# Mutational analysis of a minibinder against a cyanobacterial GFA family protein

The target was a GFA family protein from Cyanophyceae, or possibly one domain of it.

Target sequence: MIGGCLCGAVRYRVTGEPKAIAHCHCRICQRSSGAAFVTWATYAPEQVEWTQGKLKIFASSENADRGFCPNCGTPIAFFTFENRSDRRELSEIDLTVCSLDRPDSLAPQFHIWTSSQRKWIHLHDLLPHHPEDA

Starting binder sequence: GRREELVRELEELLKDPDFRKILSQAVKAAGGEPEEFLEKLKKNEKQLAEFLEWLETVQKAFREALEKGDEEMIEYILIIMASNVQYVREKLSQ

Modelled complex:
Amino acid sequence: MIGGCLCGAVRYRVTGEPKAIAHCHCRICQRSSGAAFVTWATYAPEQVEWTQGKLKIFASSENADRGFCPNCGTPIAFFTFENRSDRRELSEIDLTVCSLDRPDSLAPQFHIWTSSQRKWIHLHDLLPHHPEDA
Amino acid sequence: GRREELVRELEELLKDPDFRKILSQAVKAAGGEPEEFLEKLKKNEKQLAEFLEWLETVQKAFREALEKGDEEMIEYILIIMASNVQYVREKLSQ
């Protein structure tokens, strides 16, 4: 599958199946995107190839970076790191499902951080809800 | 123990032949074999508990969709079941 930002400056390719596909309702996802929730597909780093351009990075915590297009601002990636004895190691890459060229190729599996879900969001999608992480 | 109780609850849920059939279809759509998936699931208490809790909700929605002839909802249920089976299969392979 292939995807990228609105303006075309950043492109990527994923191979294989995601580890998880989730709607995240956390406050950071809401603020960083301006949306009520963000749909993420979780991949191992080797499943993701950056084929054009480079993301701008915002270090949201010691263990997490958020990537977006420096030209158009499209949120694309969430990078999860684990601390190893001698360096910070990338463990997972989450990609925004809606930045895929064919976002309907993936079906979400559950909702996370529903403790921060907006009160005016009512979904009847039969998916499991996790108040925090799954 | 608790795992054996969960296994009995799963088996009771699958006595519904229509629901057993759509779950089997979902497992195949996720690239799995239905009996192998169920065998592995029954051996993992955590995954069994979480999946079963969700399946009970889905089964109620599935029966309502069948009674109404709501083919769009039945297709949607198959899609989300296949996606969740894929997630569970990944967890079971770790």

All structures and effects on binding were computed rather than measured, and the predictions may be mistaken.

## Trial 1: I80V+Y87M

Carrying I80V+Y87M, the binder was predicted to bind about as well as the reference, the best design so far and here the starting sequence. Both positions lie in binder helix 5. The shorter V80 kept target L127 but lost L126, while M87 kept target F110 but lost the tyrosine's contacts with A20 and Q109. The pose shifted: binder S83 left target A107 and Q109, and binder N84 reached target P128. The contacts do not explain why these losses cost so little. Neither mutation was kept.

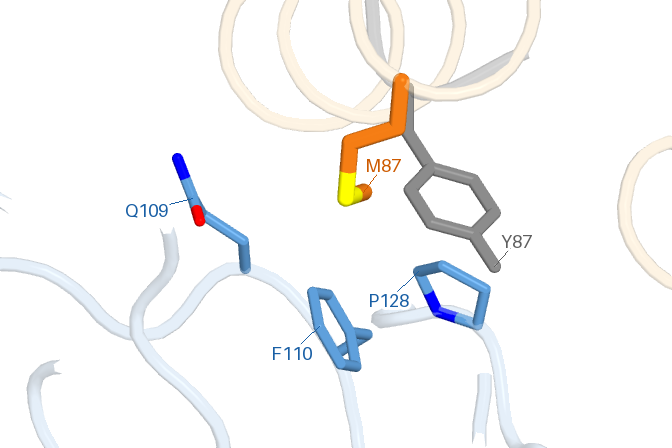
Y87M near target Q109, F110 and P128, with the old binder laid onto the new pose, the old side chain gray, the new one orange and target residues blue. Only one of the repeated predictions is pictured each time, with dashes for its possible hydrogen bonds; the description keeps to bonds found in a majority of the models.

## Trial 2: A61L+I79T

As I read the prediction, A61L+I79T was a large loss for binding. A61, in binder helix 4, had rested against target L126, while I79, in helix 5, only grazed target A107. The variant could not be placed reliably on the target. Leucine may have crowded L126, or threonine may have weakened its helix, but the two effects could not be separated.

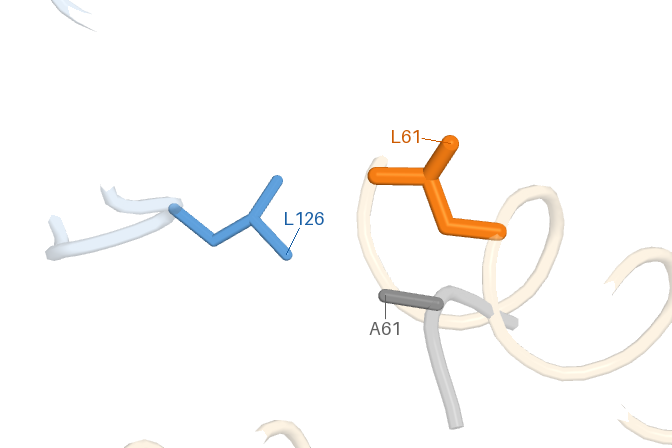
A61L beside target L126.

## Trial 3: A61P+I79P

The computed verdict on A61P+I79P was much poorer binding, with no dependable model of the complex. Proline lacks a backbone amide hydrogen and tends to break helices, so it plausibly distorted the segments that faced target L126 and A107.

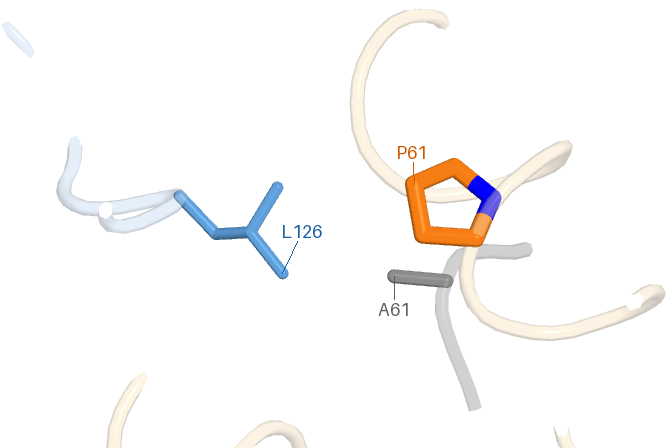
A61P beside target L126.

## Trial 4: I79L+I80A

The predicted effect of I79L+I80A on binding was strongly negative, and the binder's position became uncertain. Leucine was a conservative replacement at the edge of the interface, whereas alanine removed most of a side chain that had nestled against target L126 and L127. Lost hydrophobic packing at position 80 was therefore the likelier cause.

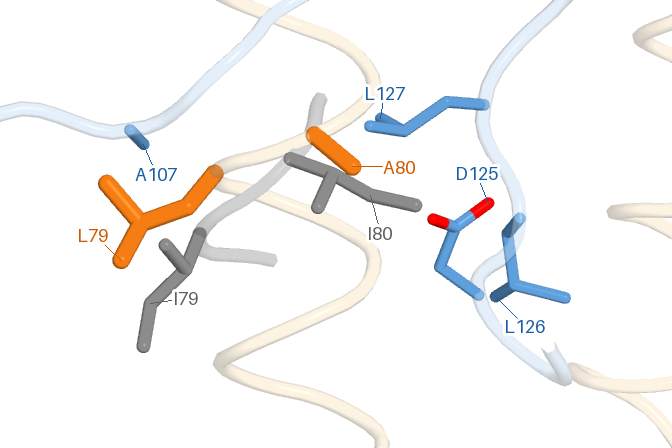
I79L+I80A with target A107, D125, L126 and L127.

## Trial 5: A61D+I80T

Relative to the reference, A61D+I80T gave a far poorer predicted binder, for which no convincing pose emerged. Both original residues had offered nonpolar surface to target L126. A carboxylate and a hydroxyl are costly to strip of water, and a leucine side chain offers them no hydrogen bonds in return.

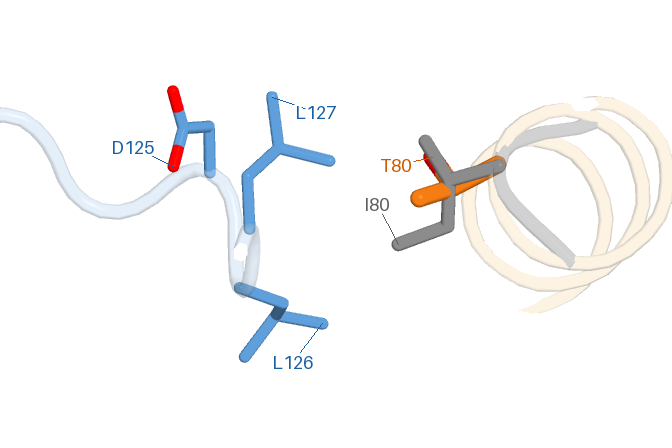
I80T near target D125, L126 and L127, with the variant laid onto the earlier design's pose.

## Trial 6: W54I+A61G+I80K

Introduced into this binder, W54I+A61G+I80K was a severe setback for predicted binding and left the complex unresolved. W54, in helix 4, had lain against target P128 and hydrogen bonded to the L126 backbone. The mutations removed that ring, deleted the methyl group at 61 and put a charge where I80 had met the target's leucines. Any of these could have contributed.

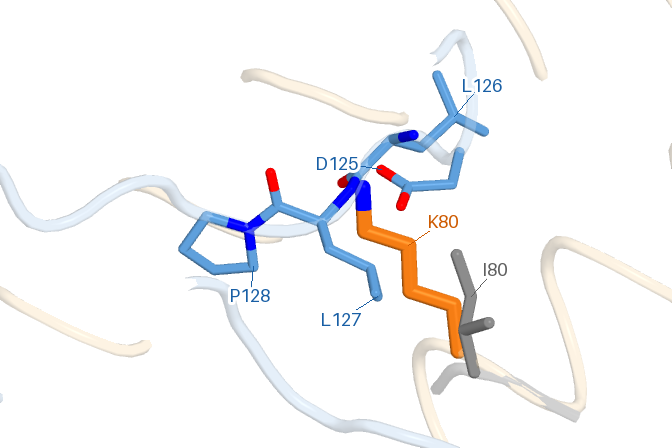
I80K near target D125, L126, L127 and P128, with the variant laid onto the earlier design's pose.

## Trial 7: Q86K+E90F

Carrying Q86K+E90F, the binder improved in predicted binding. In helix 5, Q86 had hydrogen bonded to target E17, and K86 formed a salt bridge with it instead. E90 had lacked a stable partner, whereas F90 lay against target strand residue K19, whose long aliphatic stem can support an aromatic ring. Either contact might have supplied the gain. Both mutations entered the reference.

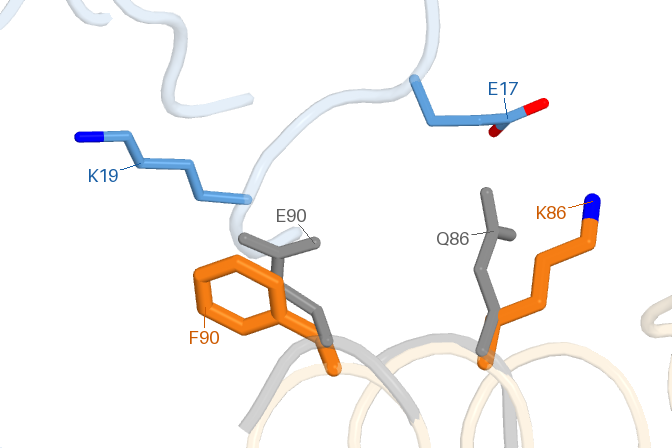
Q86K+E90F with target E17 and K19.

## Trial 8: I80V+N84D+Y87V

In my reading of the model, I80V+N84D+Y87V was a major loss for binding, and no trustworthy pose remained. V80 had been tolerated in trial 1, which cast more suspicion on the other mutations. Aspartate lacks the amide donor with which N84 probably bonded to the target Q109 backbone, and valine could hardly span target A20, Q109 and F110 as Y87 had.

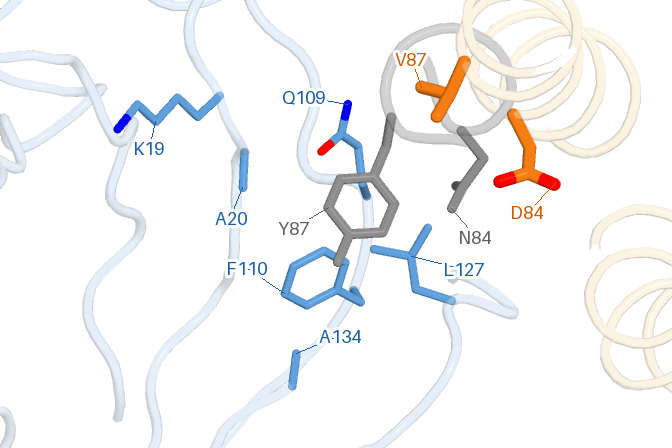
N84D+Y87V with target K19, A20, Q109, F110, L127 and A134.

## Trial 9: V58L+S83Y

For V58L+S83Y, the calculation came down to much poorer binding, without a credible arrangement of the chains. V58, in helix 4, had only brushed target L126. S83, however, had sat close against the target loop, hydrogen bonding to the A107 backbone and, through its own backbone, to Q109. A tyrosine ring was probably too bulky there, although a contribution from L58 could not be excluded.

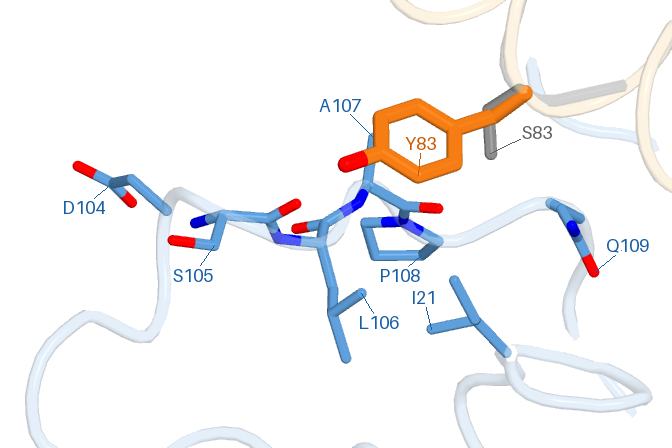
S83Y near target I21 and the D104 to Q109 segment, with the variant laid onto the earlier design's pose.

## Trial 10: A61K+Y87M

The modelled effect of A61K+Y87M on binding was negative. K61 still contacted target L126, so a longer side chain could be accommodated. M87 retained target Q109 and F110 but lost A20, and binder S83 gained a hydrogen bond to target Q109. Since M87 had appeared in a neutral variant in trial 1, the charge beside L126 was the stronger suspect, though the backgrounds differed. The reference was retained.

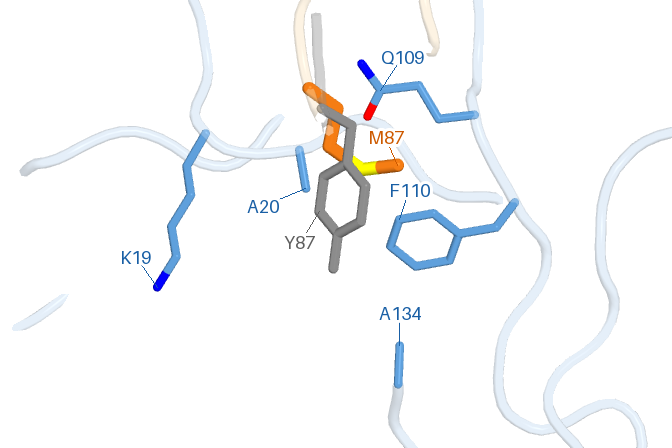
Y87M with target K19, A20, Q109, F110 and A134.

## Trial 11: N84H+K86Y

Compared with the reference, N84H+K86Y was expected to make a poorer binder of the target. H84 preserved the hydrogen bond to the target Q109 backbone, while its packing moved from Q109 to P128. Y86 touched target E17 but, being uncharged, could not maintain the salt bridge. That loss offered the simplest explanation, although it was not tested alone.

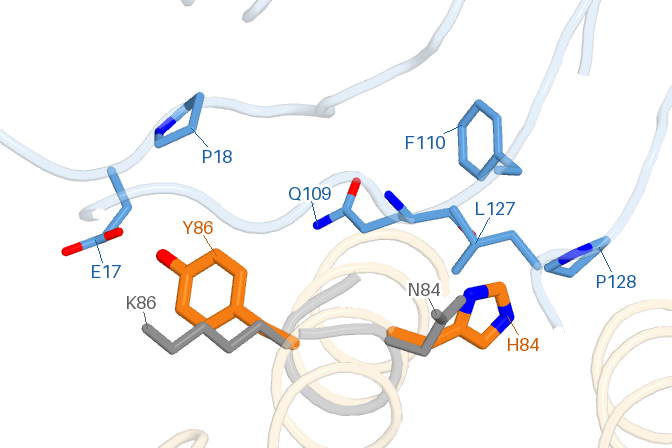
N84H+K86Y with target E17, P18, Q109, F110, L127 and P128.

## Trial 12: W54F+N84Q

Once introduced, W54F+N84Q was an improvement for predicted binding. F54 still covered target P128 but gave up the tryptophan's hydrogen bond to the L126 backbone. Q84 lost the asparagine's bond to target Q109 and only skimmed Q109 and P128. Meanwhile, binder T57 came into contact with target L126. The smaller ring may have let helix 4 settle more comfortably, but the contacts did not clearly account for the gain. This variant became the reference.

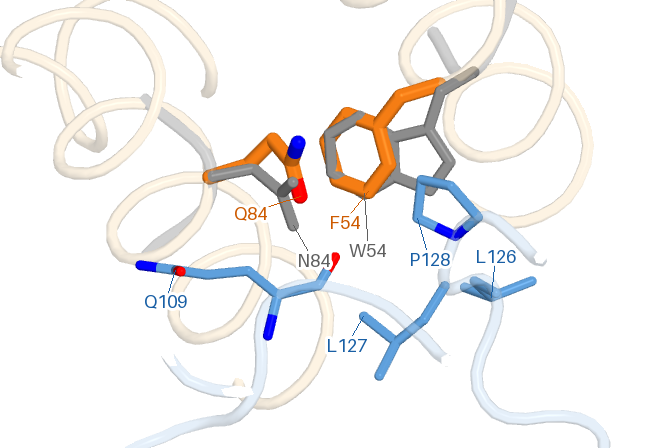
W54F+N84Q with target Q109, L126, L127 and P128.

## Trial 13: I79Y+A82V+R89K

With I79Y+A82V+R89K, the binder was predicted to bind better than the reference. Where I79 had grazed target A107, Y79 lay against it and reached the backbone of target D104 with a hydrogen bond, a combination well suited to a ring bearing a hydroxyl. Positions 82 and 89, also in helix 5, had no lasting target contact before or after.

Nearby, binder S83 and Q84 gained hydrogen bonds to target Q109, the latter to its backbone, and binder K86 added packing against target E17. Y79 was the most plausible source of the improvement, though it was not isolated. All three mutations were carried forward.

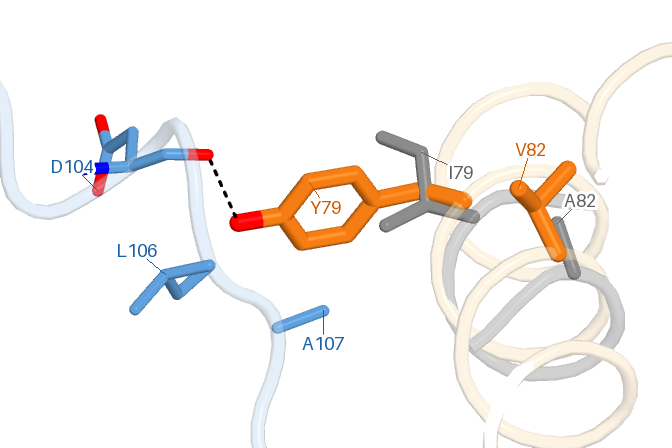
I79Y+A82V with target D104, L106 and A107.

## Trial 14: T57N+I77Y

I read T57N+I77Y as a heavy loss for predicted binding. N57 largely withdrew from target L126, while Y77, in helix 5, pressed against that leucine, which I77 by then touched only lightly. Binder A61 lost L126, and binder Y76 lost both its packing and its hydrogen bond with target D125. The new ring may have wedged its neighbors away from the loop, with the polar N57 adding to the cost.

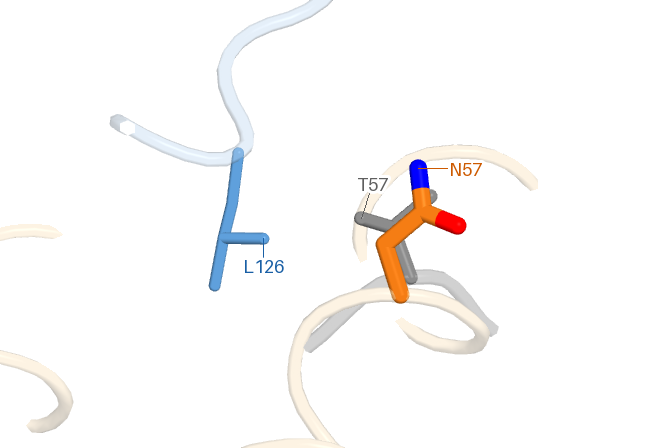
T57N beside target L126.

## Trial 15: R20F+K28R+E71K

The upshot of R20F+K28R+E71K was essentially unaffected binding in the model. Binder positions 20 and 28, in helix 2, and 71, in helix 5, had no persistent contact with the target in either design. This probably explained why even a charge reversal mattered so little. The mutations were not adopted.

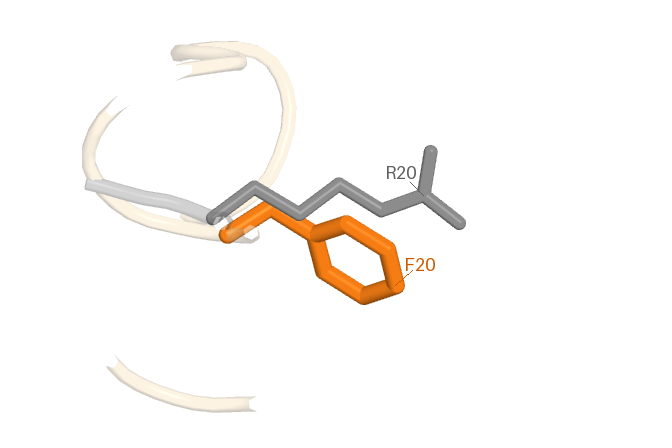
R20F, with no target residue close enough to be drawn.

## Trial 16: E39K+Q59H

The computed effect of E39K+Q59H on binding was neutral, and the reference stood. Neither binder position 39, in helix 3, nor 59, in helix 4, engaged the target before or after. Position 59 lay close in sequence to interface residues, but presumably pointed away from the binding face.

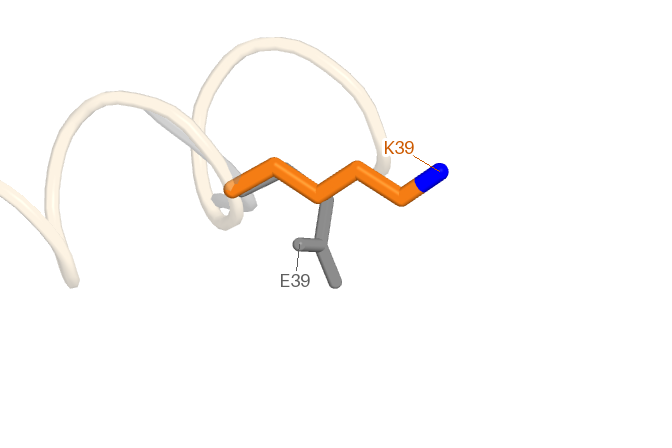
E39K, with no target residue near enough to be shown.

## Trial 17: F54T+Y76N+I77V

Against the reference, F54T+Y76N+I77V produced a much weaker predicted binder that could not be positioned with confidence. F54 had covered target P128, Y76 had lain against target D125 and bonded to its backbone, and I77 had skirted target L126. Shortening all three, with the loss of both aromatic rings, probably left too little surface to hold this loop.

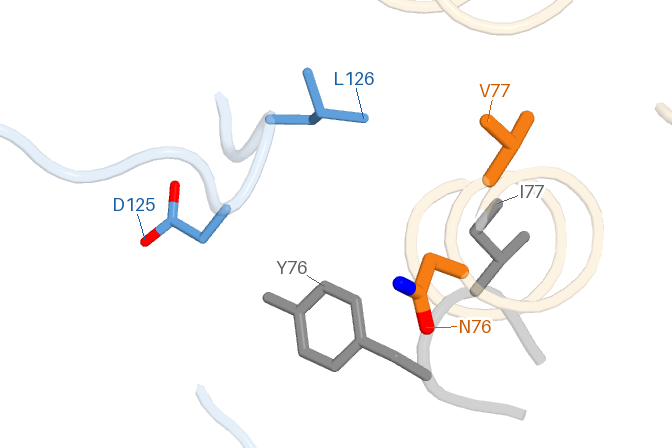
Y76N+I77V with target D125 and L126.

## Trial 18: A61L+Y76W+K86H

In this binder, A61L+Y76W+K86H was a large setback for modelled binding, and no reliable pose was found. Leucine again replaced the small residue beside target L126, tryptophan removed the hydroxyl that probably bonded to the target D125 backbone, and the mostly neutral histidine was a poor substitute for lysine opposite target E17. Each position had been altered in an earlier unfavorable variant, so no single cause could be assigned.

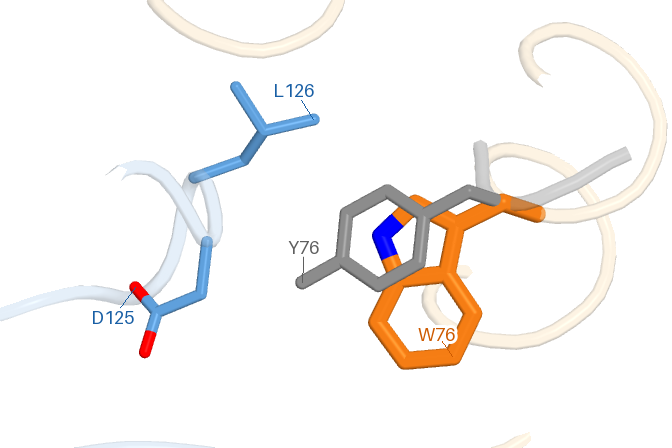
Y76W with target D125 and L126.

## Trial 19: K21R+M73K

Carrying K21R+M73K, the binder was about unchanged in predicted binding. Binder position 21, in helix 2, stayed clear of the target, and position 73, in helix 5, made only glancing contact with target L126 as either residue. At this margin, the lysine's charge could presumably remain in water. Neither mutation was retained.

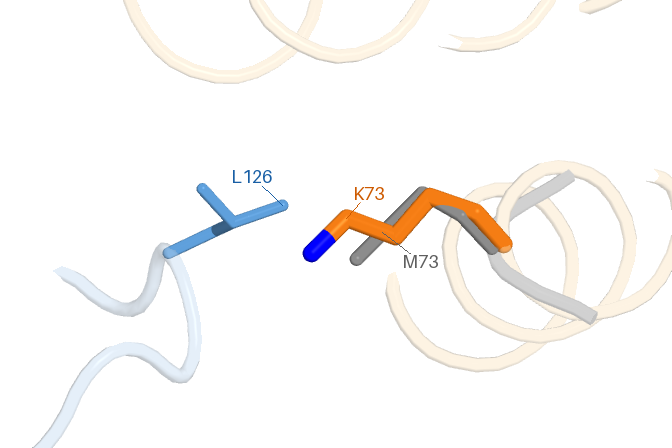
M73K beside target L126.

## The resulting design and the target's preferences

The best design came from trial 13 and carried W54F+I79Y+A82V+N84Q+Q86K+R89K+E90F. Its predicted binding was far better than that of the starting sequence, and its interface was modelled with confidence.

Final binder sequence: GRREELVRELEELLKDPDFRKILSQAVKAAGGEPEEFLEKLKKNEKQLAEFLEFLETVQKAFREALEKGDEEMIEYILYIMVSQVKYVKFKLSQ

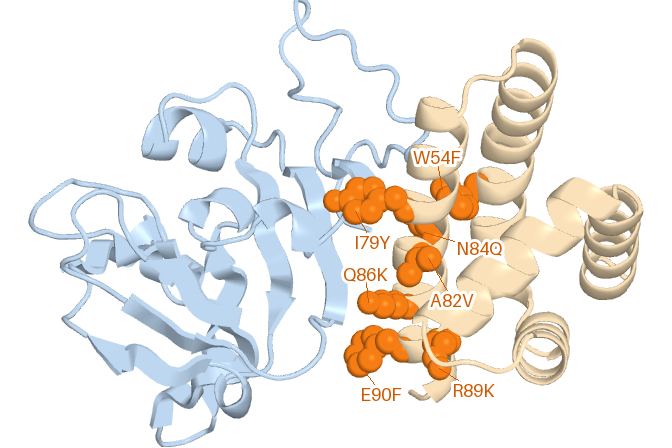
The whole final complex, with the target pale blue, the binder pale orange and side chains that differ from the start as orange spheres.

Because mutations were always combined, the preferences at single positions remain inferences. Around the target's D125 to P128 loop, the predictions favored a close, largely nonpolar fit. Binder T57, V58, A61 and I80 surrounded target L126, with I80 also reaching L127. Alanine was preferred at 61 and isoleucine at 80, although valine was tolerated there in one variant. Aromatic residues flanked this cluster, with F54 on target P128 and Y76 bonded to the target D125 backbone.

Along the target's D104 to F110 segment, the predictions favored hydrogen bonding to the backbone: binder Y79 to D104, a small S83 to A107, and Q84 to Q109. Binder Y87 spanned target A20, Q109 and F110, with methionine a possible substitute. Further along helix 5, they favored a positive residue at 86 opposite target E17 and an aromatic ring at 90 against target K19.

The models argued against prolines in the binding helices, charged or polar replacements at 61 and 80, extra bulk at 77 and 83, aspartate at 84, and small residues in place of the rings at 54, 76 and 87. Variants altered only away from the interface or at its margin gave no predicted benefit.